# Designing a minibinder against a MerR family regulator

The target is a MerR family transcriptional regulator from Dysosmobacter.

Target sequence: MTDEVMTLHELCDAFGISRRTVQGYEKHGLVRATGRNPRGYLLYDLQMQTVIQKVHQFQKFGFQVKEIGTLMMLSKPELRERLAAQRIILEQRGVELDEQLALLTEMIEQLG

Starting binder sequence: SDDFEDEMQYFFELQVENLAEAHGITDPEEIKAFKQRFLELVEQTGDLKEAFELWEEEFLAYVEEREAQ

Folding the sequences together gives this model.
């Protein structure tokens, strides 16, 4: 069975990731193109698409690109611990966002 | 199941390629052999990180011997 291969453009459109972001991942050795089509466009096979999505997911959790390679090479217990710590950070940011929304709501009501 | 382990294994295989290329080794057959050796170590240890550390040690020793010749 042939897996769906994507160009960089198709991959970015499908996953909502910018080309600059993927290029940053490549610069840090986290991902790479797996081929080129006859027109010279870079191709990414299904396995590399999965890696790109995983790297992007870690970035969305708030990790910097420079630390994602280390994260992906941790043992399962080490990764679990690091993700649990990041969850606490995100929960704190959520509290801060809720406070900001409350203040914004008050201002909206004052203007009505 | 072990979908997470399979995804991480592929990432480790990419790092095997990256390290080989960083040392000037780009021959596809050599890279294939390095990946196969890494996978053997995964089978023996049951742990991707441990396997990579062992593989890296073997690889660096190989590079050192190759350059000495």
């Amino acid at each position: 069975m042939t897996d769906e291969v994507m160009t960089l453009h198709e991959l970015c459109d499908a996953f909502g990731i910018s080309r600059r972001t993927v290029q940053g991942y490549e610069k840090h050795g986290l991902v790479r193109a797996t081929g080129r089509n006859p027109r010279g466009y870079l191709l990414y096979d299904l396995q590399m698409q999965t890696v790109i999505q995983k790297v992007h997911q870690f970035q969305k959790f708030g990790f910097q690109v420079k630390e994602i390679g280390t994260l992906m090479m941790l043992s399962k217990p080490e990764l679990r611990e690091r993700l649990a710590a990041q969850r606490i950070i995100l929960e704190q940011r959520g509290v801060e966002l809720d406070e900001q929304l409350a203040l914004l709501t008050e201002m909206i009501e004052q203007l009505g | 199941s072990d979908d997470f382990e399979d995804e991480m294994q592929y990432f480790f295989e990419l790092q095997v390629e990256n390290l080989a290329e960083a040392h000037g080794i780009t021959d596809p057959e050599e890279i294939k052999a390095f990946k196969q050796r890494f996978l053997e170590l995964v089978e023996q240890t049951g742990d991707l990180k441990e396997a990579f550390e062992l593989w890296e040690e073997e690889f660096l020793a190989y590079v050192e011997e190759r350059e000495a010749q």

All structures here are computed, and each outcome is an estimate from the modelled interface, not a measurement.

## The face of the binder's first helix

The first candidate is F12P/N18Q/F52L, and predicted affinity decreases sharply. In the starting binder, Phe12 on helix 1 and Phe52 on helix 3 lie against target Met73, while binder Asn18 hydrogen-bonds to target Arg32 and the Gly29 backbone. The candidate cannot be placed reliably, so its contacts are unknown. Proline may disrupt helix 1, but its effect is not isolated.

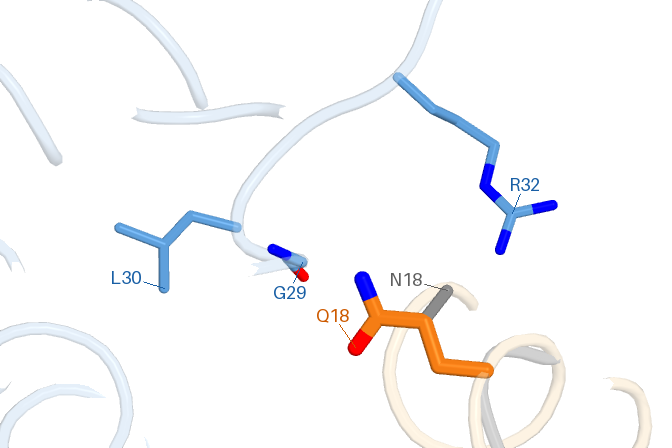
N18Q, overlaid on the earlier pose, with the old side chain gray, the new one orange and target Gly29, Leu30 and Arg32 blue. Dashes in these pictures mark polar contacts in a single prediction; the text follows the consensus of the predictions, so the two can differ.

F4Y/F11L/K49T is expected to reduce affinity greatly. Binder Phe4 ordinarily meets target Lys76 and Leu79, and binder Lys49 pairs with target Glu78. The binder's Phe11 covers a nonpolar target patch of Leu30, Gly69, Met72 and Met73. Leucine may fill this patch poorly, though there is no dependable pose to inspect.

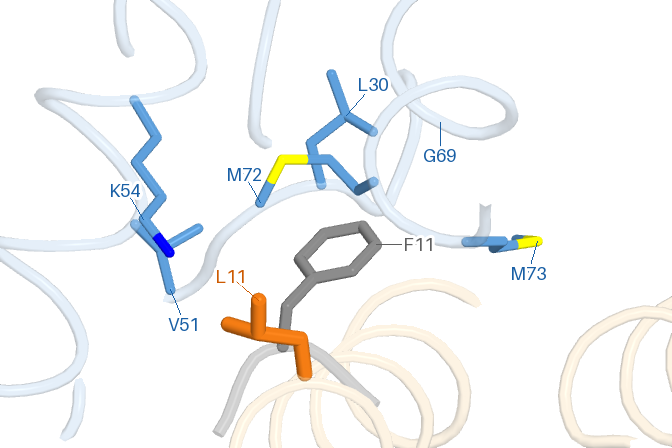
F11L among target Leu30, Val51, Gly69, Met72 and Met73.

With F4A/N18R/F52L, predicted affinity decreases steeply. Alanine removes the ring beside target Lys76 and Leu79, arginine brings a positive charge near target Arg32, and leucine offers target Met73 less surface. Any of these could matter, and the binding geometry is uncertain.

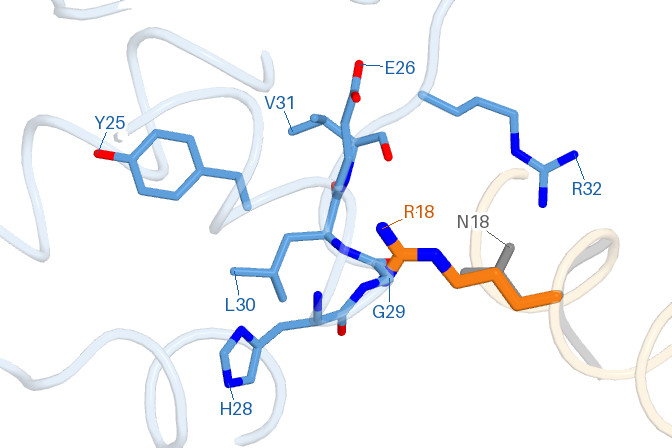
N18R, superimposed on the earlier pose, near target Glu26, Gly29 and Arg32.

E7K/L14V/E21G brings a large decrease in predicted affinity. Binder Glu7 and Glu21 normally form salt bridges with target Lys54 and Arg32, respectively, and binder Leu14 rests on target Val31, Arg32 and Met48. No trustworthy pose emerges, but removing two acids opposite basic residues is a plausible cost. The starting sequence remains the working design.

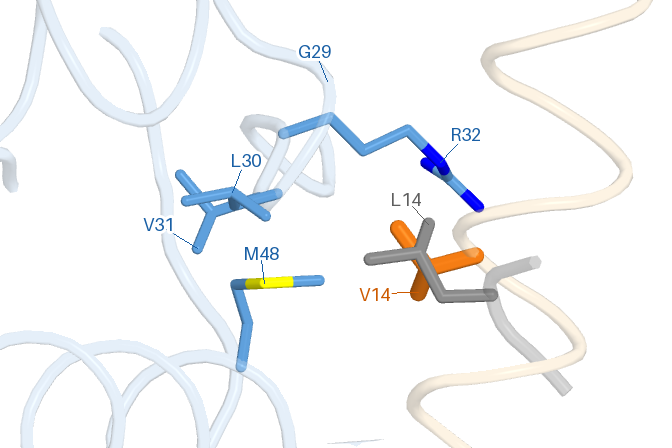
L14V beside target Val31, Arg32 and Met48.

For F4W/E13L/E17Q, predicted affinity increases. Binder Trp4 keeps the contacts with target Lys76 and Leu79, and its larger ring also reaches Lys54. Binder Gln17 stays against target Arg32 without the former salt bridge, and position 13 has no lasting target contact before or after. Binder Phe11 also gains target Val51. The added nonpolar contact may explain the gain, and all three replacements enter the working design together.

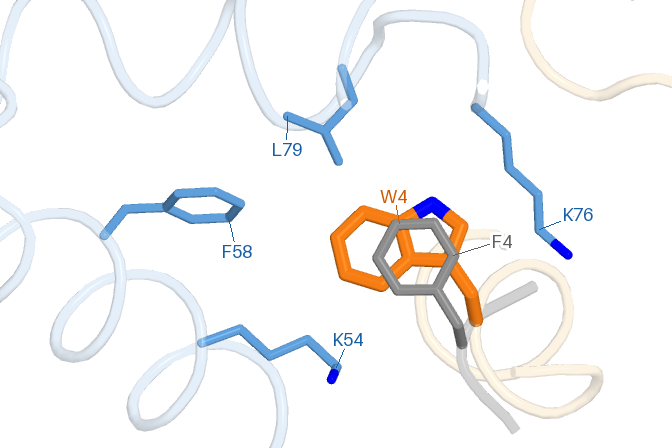
F4W with target Lys54, Phe58, Lys76 and Leu79.

## Around the target's Met72 and Met73

E5M/F11L/Q17M is expected to reduce affinity severely. It removes binder Glu5's salt bridge to target Lys76, takes the ring off the nonpolar patch and alters a neighbor of target Arg32. Both candidates containing F11L lack a credible pose, which suggests, without isolating it, that binder position 11 needs an aromatic ring.

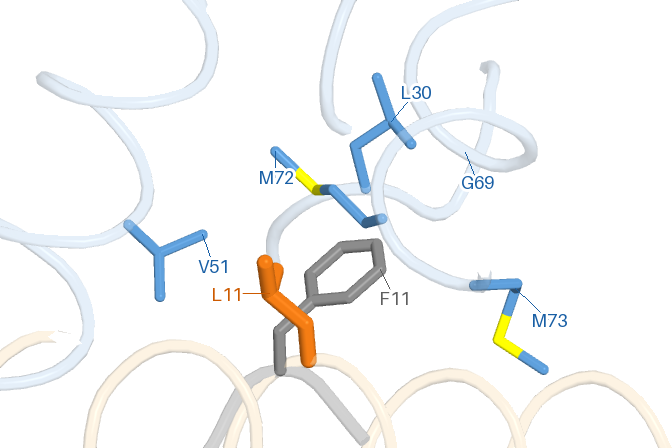
F11L facing target Leu30, Val51, Met72 and Met73.

M8K/F12L/L14G is expected to enhance affinity. Where binder Met8 lay against target Lys54 and Met72, Lys8 meets target Met73 and hydrogen-bonds to the backbone of Met73 and Leu74; an amine on a long chain suits exposed carbonyls. Binder Leu12 retains target Met73, while Gly14 gives up target Val31 and only grazes Arg32.

Elsewhere, binder Trp4 gains target Leu71, Met72 and a hydrogen bond to the Leu74 backbone. Binder Glu5 loses its salt bridge, and binder Tyr10 loses target Met48 and Val51. The gains apparently outweigh the losses, and all three replacements carry forward.

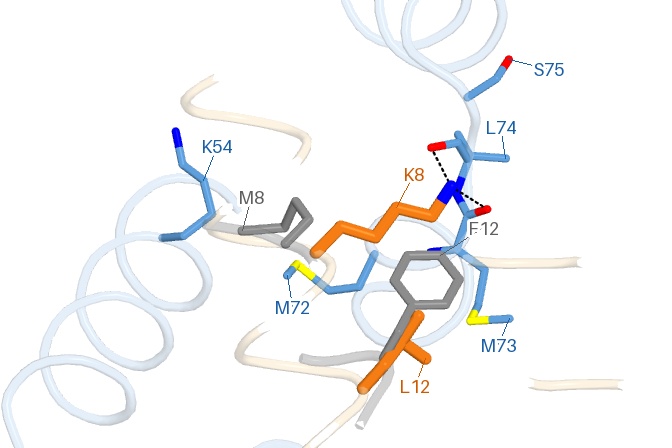
M8K and F12L near target Lys54, Met72, Met73 and Leu74.

Predicted affinity decreases greatly with D2Y/F11P/G14W. In the working design, binder Asp2 and Gly14 hardly reach the target, whereas Phe11 sits against target Leu30, Val51 and Met72. Proline removes that ring and may distort the helix, and tryptophan may crowd the interface. The pose is too uncertain to check either idea.

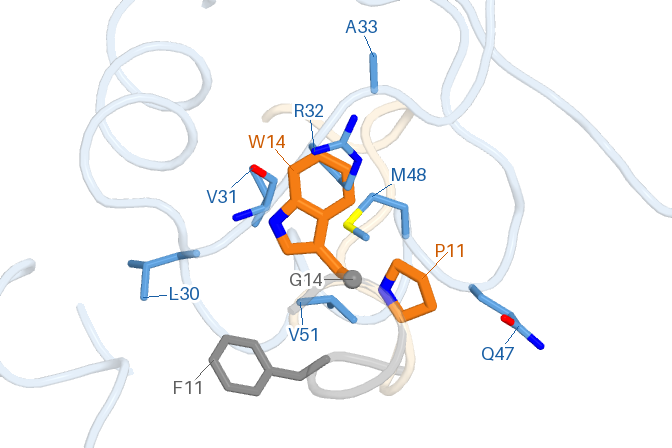
F11P and G14W, overlaid on the earlier pose, with target Leu30, Arg32, Met48 and Val51.

The single replacement K49Y causes a large decrease in predicted affinity. From the binder's helix 3, both lysine and tyrosine contact target Met73. Binder Lys8 loses its contact and hydrogen bond with that methionine, while binder Phe11 gains a contact there. The rigid ring may disturb this shared site, but the contacts do not explain so large an effect.

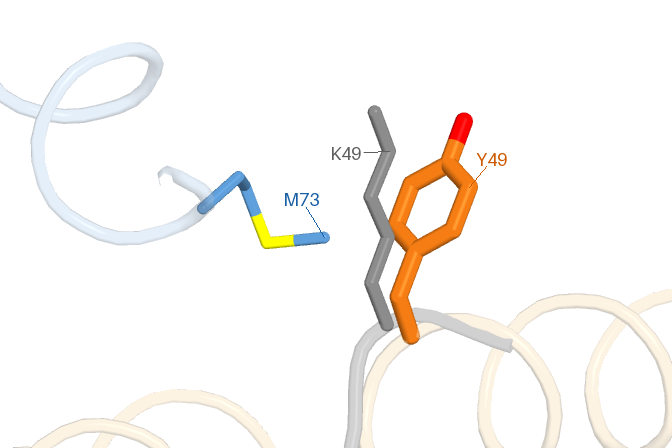
K49Y next to target Met73.

## The target's Gln47–Lys54 helix and the pocket near Leu79

Y10F/E21D/F52Y leaves predicted affinity essentially unchanged and is not adopted. Binder Phe10 meets target Gln47 and Thr50 just as tyrosine does, suggesting that the hydroxyl is dispensable. The shorter Asp21 loses the salt bridge to target Arg32, and Tyr52 gives up an already marginal contact with target Met73.

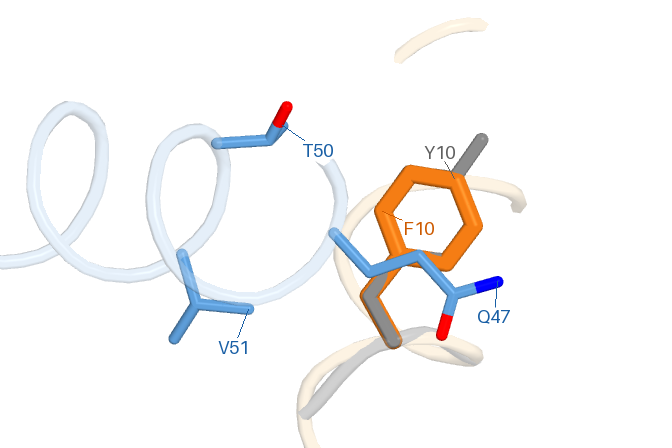
Y10F beside target Gln47, Thr50 and Val51.

On its own, W4Y decreases predicted affinity. Tyrosine keeps the hydrogen bond to target Leu74, retains Lys76 and Leu79, and adds Ser75, but loses Lys54, Phe58, Leu71 and Met72. One ring apparently cannot span this pocket as tryptophan's fused rings do. Shifts elsewhere, including a new hydrogen bond from binder Tyr10 to target Asp45, do not make up the difference.

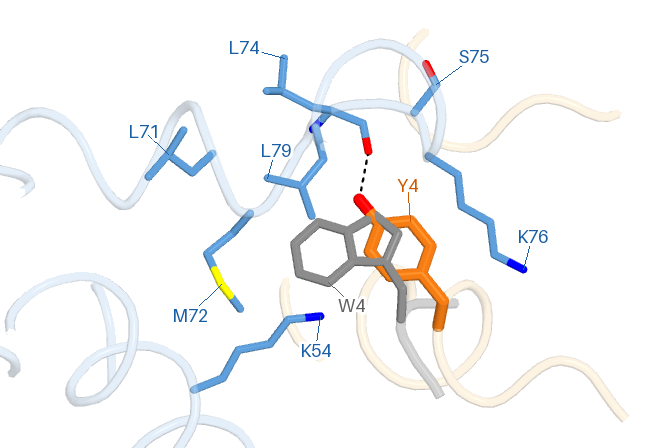
W4Y among target Lys54, Leu71, Met72, Leu74 and Leu79.

## The target's two loops and the surface between them

G14N/N18F/F52Y is expected to reduce affinity substantially. Binder Asn14 gains fuller contact with target Arg32, and Tyr52 only brushes target Met73. Binder Phe18 exchanges asparagine's hydrogen bonds for contact with target Gly29 alone, while binder Trp4 loses target Leu71. A ring at position 18 may fit this loop poorly, although the other replacements could contribute.

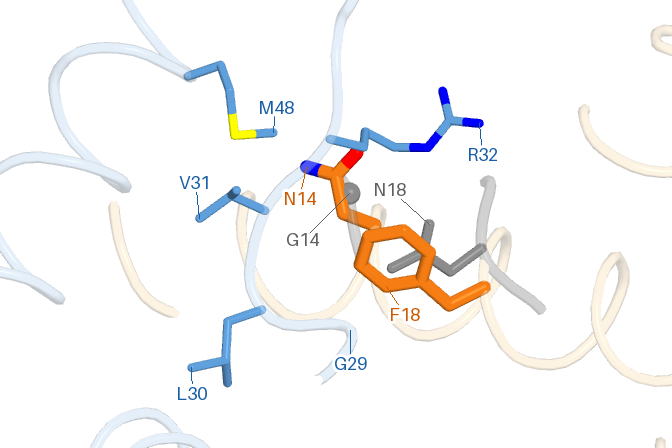
N18F and G14N along target Gly29, Val31 and Arg32.

Predicted affinity decreases with W4Y/K8R/N18V. Binder Arg8 preserves the hydrogen bonds to the backbone of target Met73 and Leu74, but Tyr4 again covers less of its pocket. Binder Val18 loses asparagine's hydrogen bonds and scarcely reaches target Gly29. Since W4Y is unfavorable alone, this candidate says little about the other two replacements.

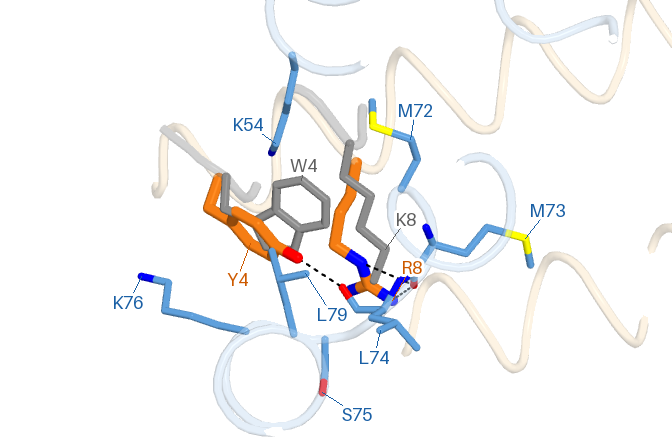
W4Y and K8R with target Met73, Leu74, Lys76 and Leu79.

With E7Y/K8T/Q17W, predicted affinity holds about level. Binder Tyr7 gives up the salt bridge but lies against target Thr50 and Lys54. Binder Thr8 bonds to the backbone of target Met72 instead of Met73 and Leu74. Binder Trp17 adds target Thr34, and Phe11 adds target Gly69 and Met73. New surface contact may offset the lost polar interactions, and the working design stays as it is.

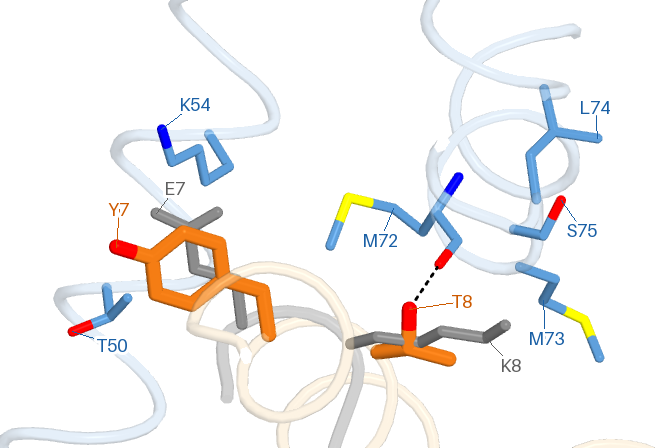
E7Y and K8T near target Thr50, Lys54, Met72 and Leu74.

S1N/D2L/F11Y makes no appreciable difference to predicted affinity and is not kept. At the binder's tip, Asn1 loses a faint contact with target Lys76, and Leu2 finds target Thr50. Binder Tyr11 meets target Leu30, Val51 and Met72 as phenylalanine does, consistent with a patch that accepts either ring.

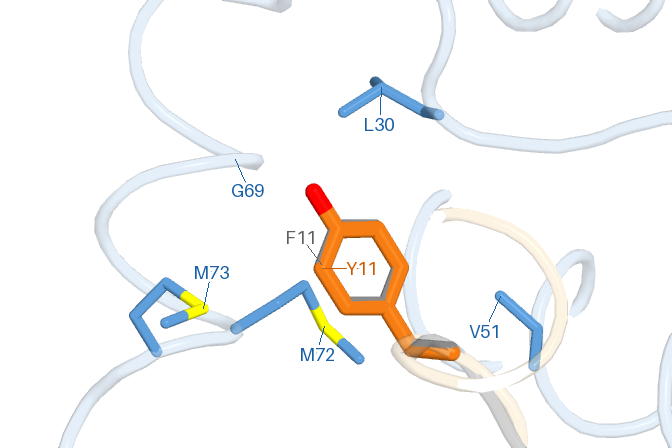
F11Y against target Leu30, Val51 and Met72.

K8N alone is expected to reduce affinity. Asparagine bonds to the backbone of target Met72, giving up lysine's bonds to Met73 and Leu74. Binder positions 8 and 49 both lose contact with target Met73, although binder Phe11 gains it. Lysine's reach or charge probably helps here; the similarly short threonine came with other replacements that may have masked a cost.

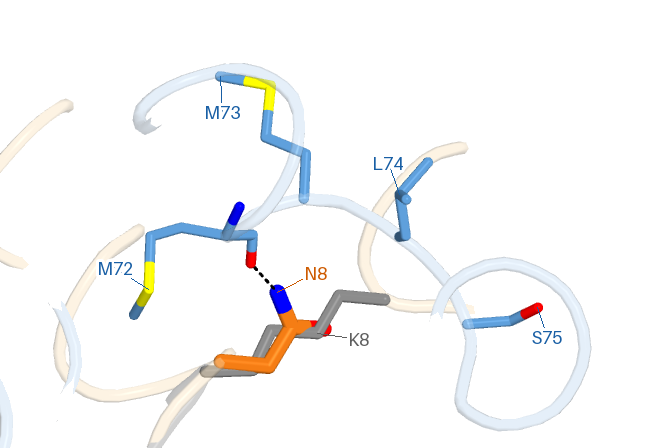
K8N beside target Met72, Met73, Leu74 and Ser75.

For E7L/Q17N/N18Q, predicted affinity decreases. Binder Leu7 touches target Thr50, Val51, Lys54 and Met72 but cannot form a salt bridge. Binder Asn17 stays against target Arg32, while Gln18 contacts target Gly29 without the former hydrogen bonds. Binder Trp4 also loses target Lys54, and Lys8 loses target Met73. Broader contact at one position evidently need not improve the whole interface.

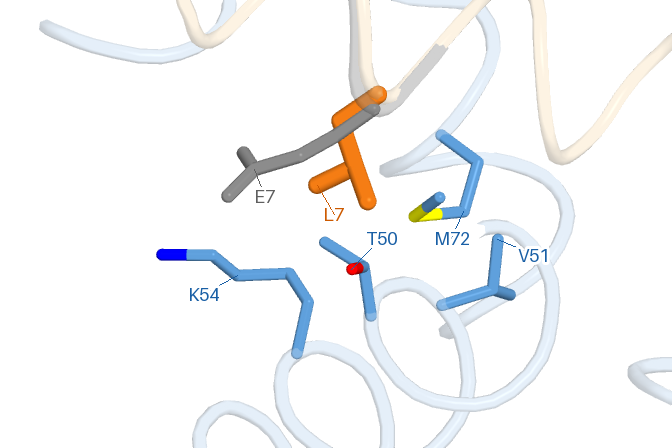
E7L among target Thr50, Val51, Lys54 and Met72.

With N18I alone, predicted affinity increases. Isoleucine trades asparagine's hydrogen bonds for close contact with target Gly29, Val31 and Arg32. Binder Gln17 gains a hydrogen bond to the backbone of target Ala33, and Phe11 gains target Met73, although binder Lys8 loses its bond to that residue.

Shape seems to matter more than hydrophobicity alone, since valine and phenylalanine, each tried alongside other replacements, reach only target Gly29. N18I joins the working design.

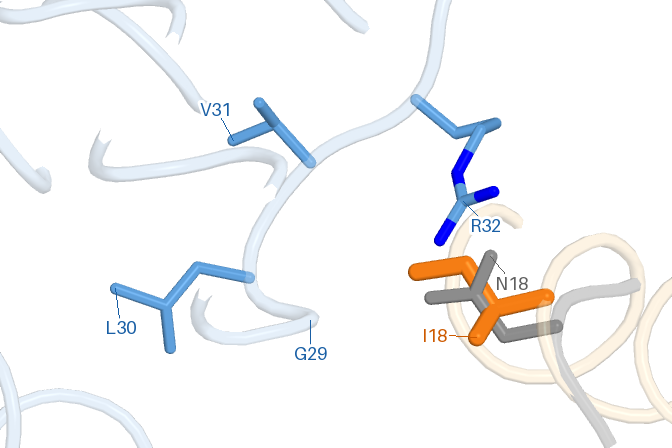
N18I with target Gly29, Leu30, Val31 and Arg32.

W4Y/L48K/K49L is expected to reduce affinity. Binder Tyr4 hydrogen-bonds to the backbone of target Leu71 as well as Leu74, yet lacks tryptophan's contacts with target Lys54, Phe58 and Met72. On the binder's helix 3, position 48 still has no persistent target contact, and Leu49 touches target Met73 as lysine does. The result agrees with W4Y alone, though the other replacements may contribute.

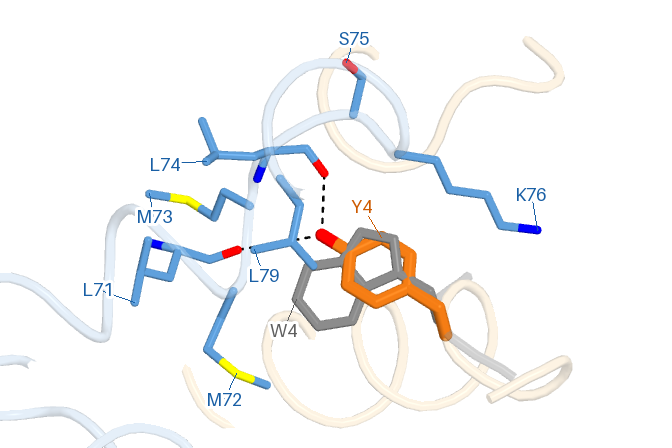
W4Y near target Leu71, Met72, Leu74, Lys76 and Leu79.

## The whole interface

The best design carries F4W/M8K/F12L/E13L/L14G/E17Q/N18I. Its predicted affinity is far higher than that of the starting binder, and its interface is modelled with confidence.

Final binder sequence: SDDWEDEKQYFLLGQVQILAEAHGITDPEEIKAFKQRFLELVEQTGDLKEAFELWEEEFLAYVEEREAQ

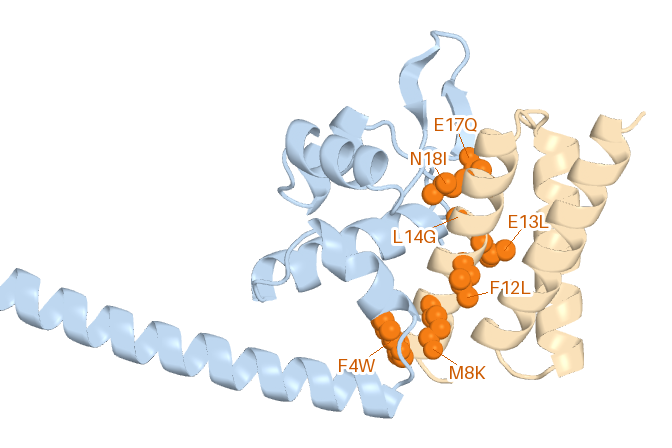
The final complex, with the target pale blue, the binder pale orange and side chains that differ from the start shown as orange spheres.

The predictions favor a binder whose first helix carries most of the interface. Single replacements give the clearest guidance at three binder positions. Position 4 favors tryptophan, spanning target Lys54, Phe58, Leu71, Met72, Lys76 and Leu79. Position 8 favors a long hydrogen-bond donor such as lysine, reaching the backbone of target Leu74. Position 18 favors isoleucine against the target's Gly29–Arg32 loop. Combined replacements also suggest keeping phenylalanine or tyrosine at position 11, over target Leu30, Val51 and Met72.

Polar contacts surround these anchors in the final model. Binder Asp2, Glu7 and Glu21 pair with target Lys76, Lys54 and Arg32, respectively, though no one salt bridge is shown to be essential. Binder Gln15 and Gln17 bond to the target backbone at Gly29 and Ala33.

The predictions argue against tyrosine at binder positions 4 and 49 and asparagine at position 8. With less certainty, because these changes come only in combinations, they also disfavor proline within helix 1, loss of the ring at position 11, and positive charges facing target Lys54 or Arg32.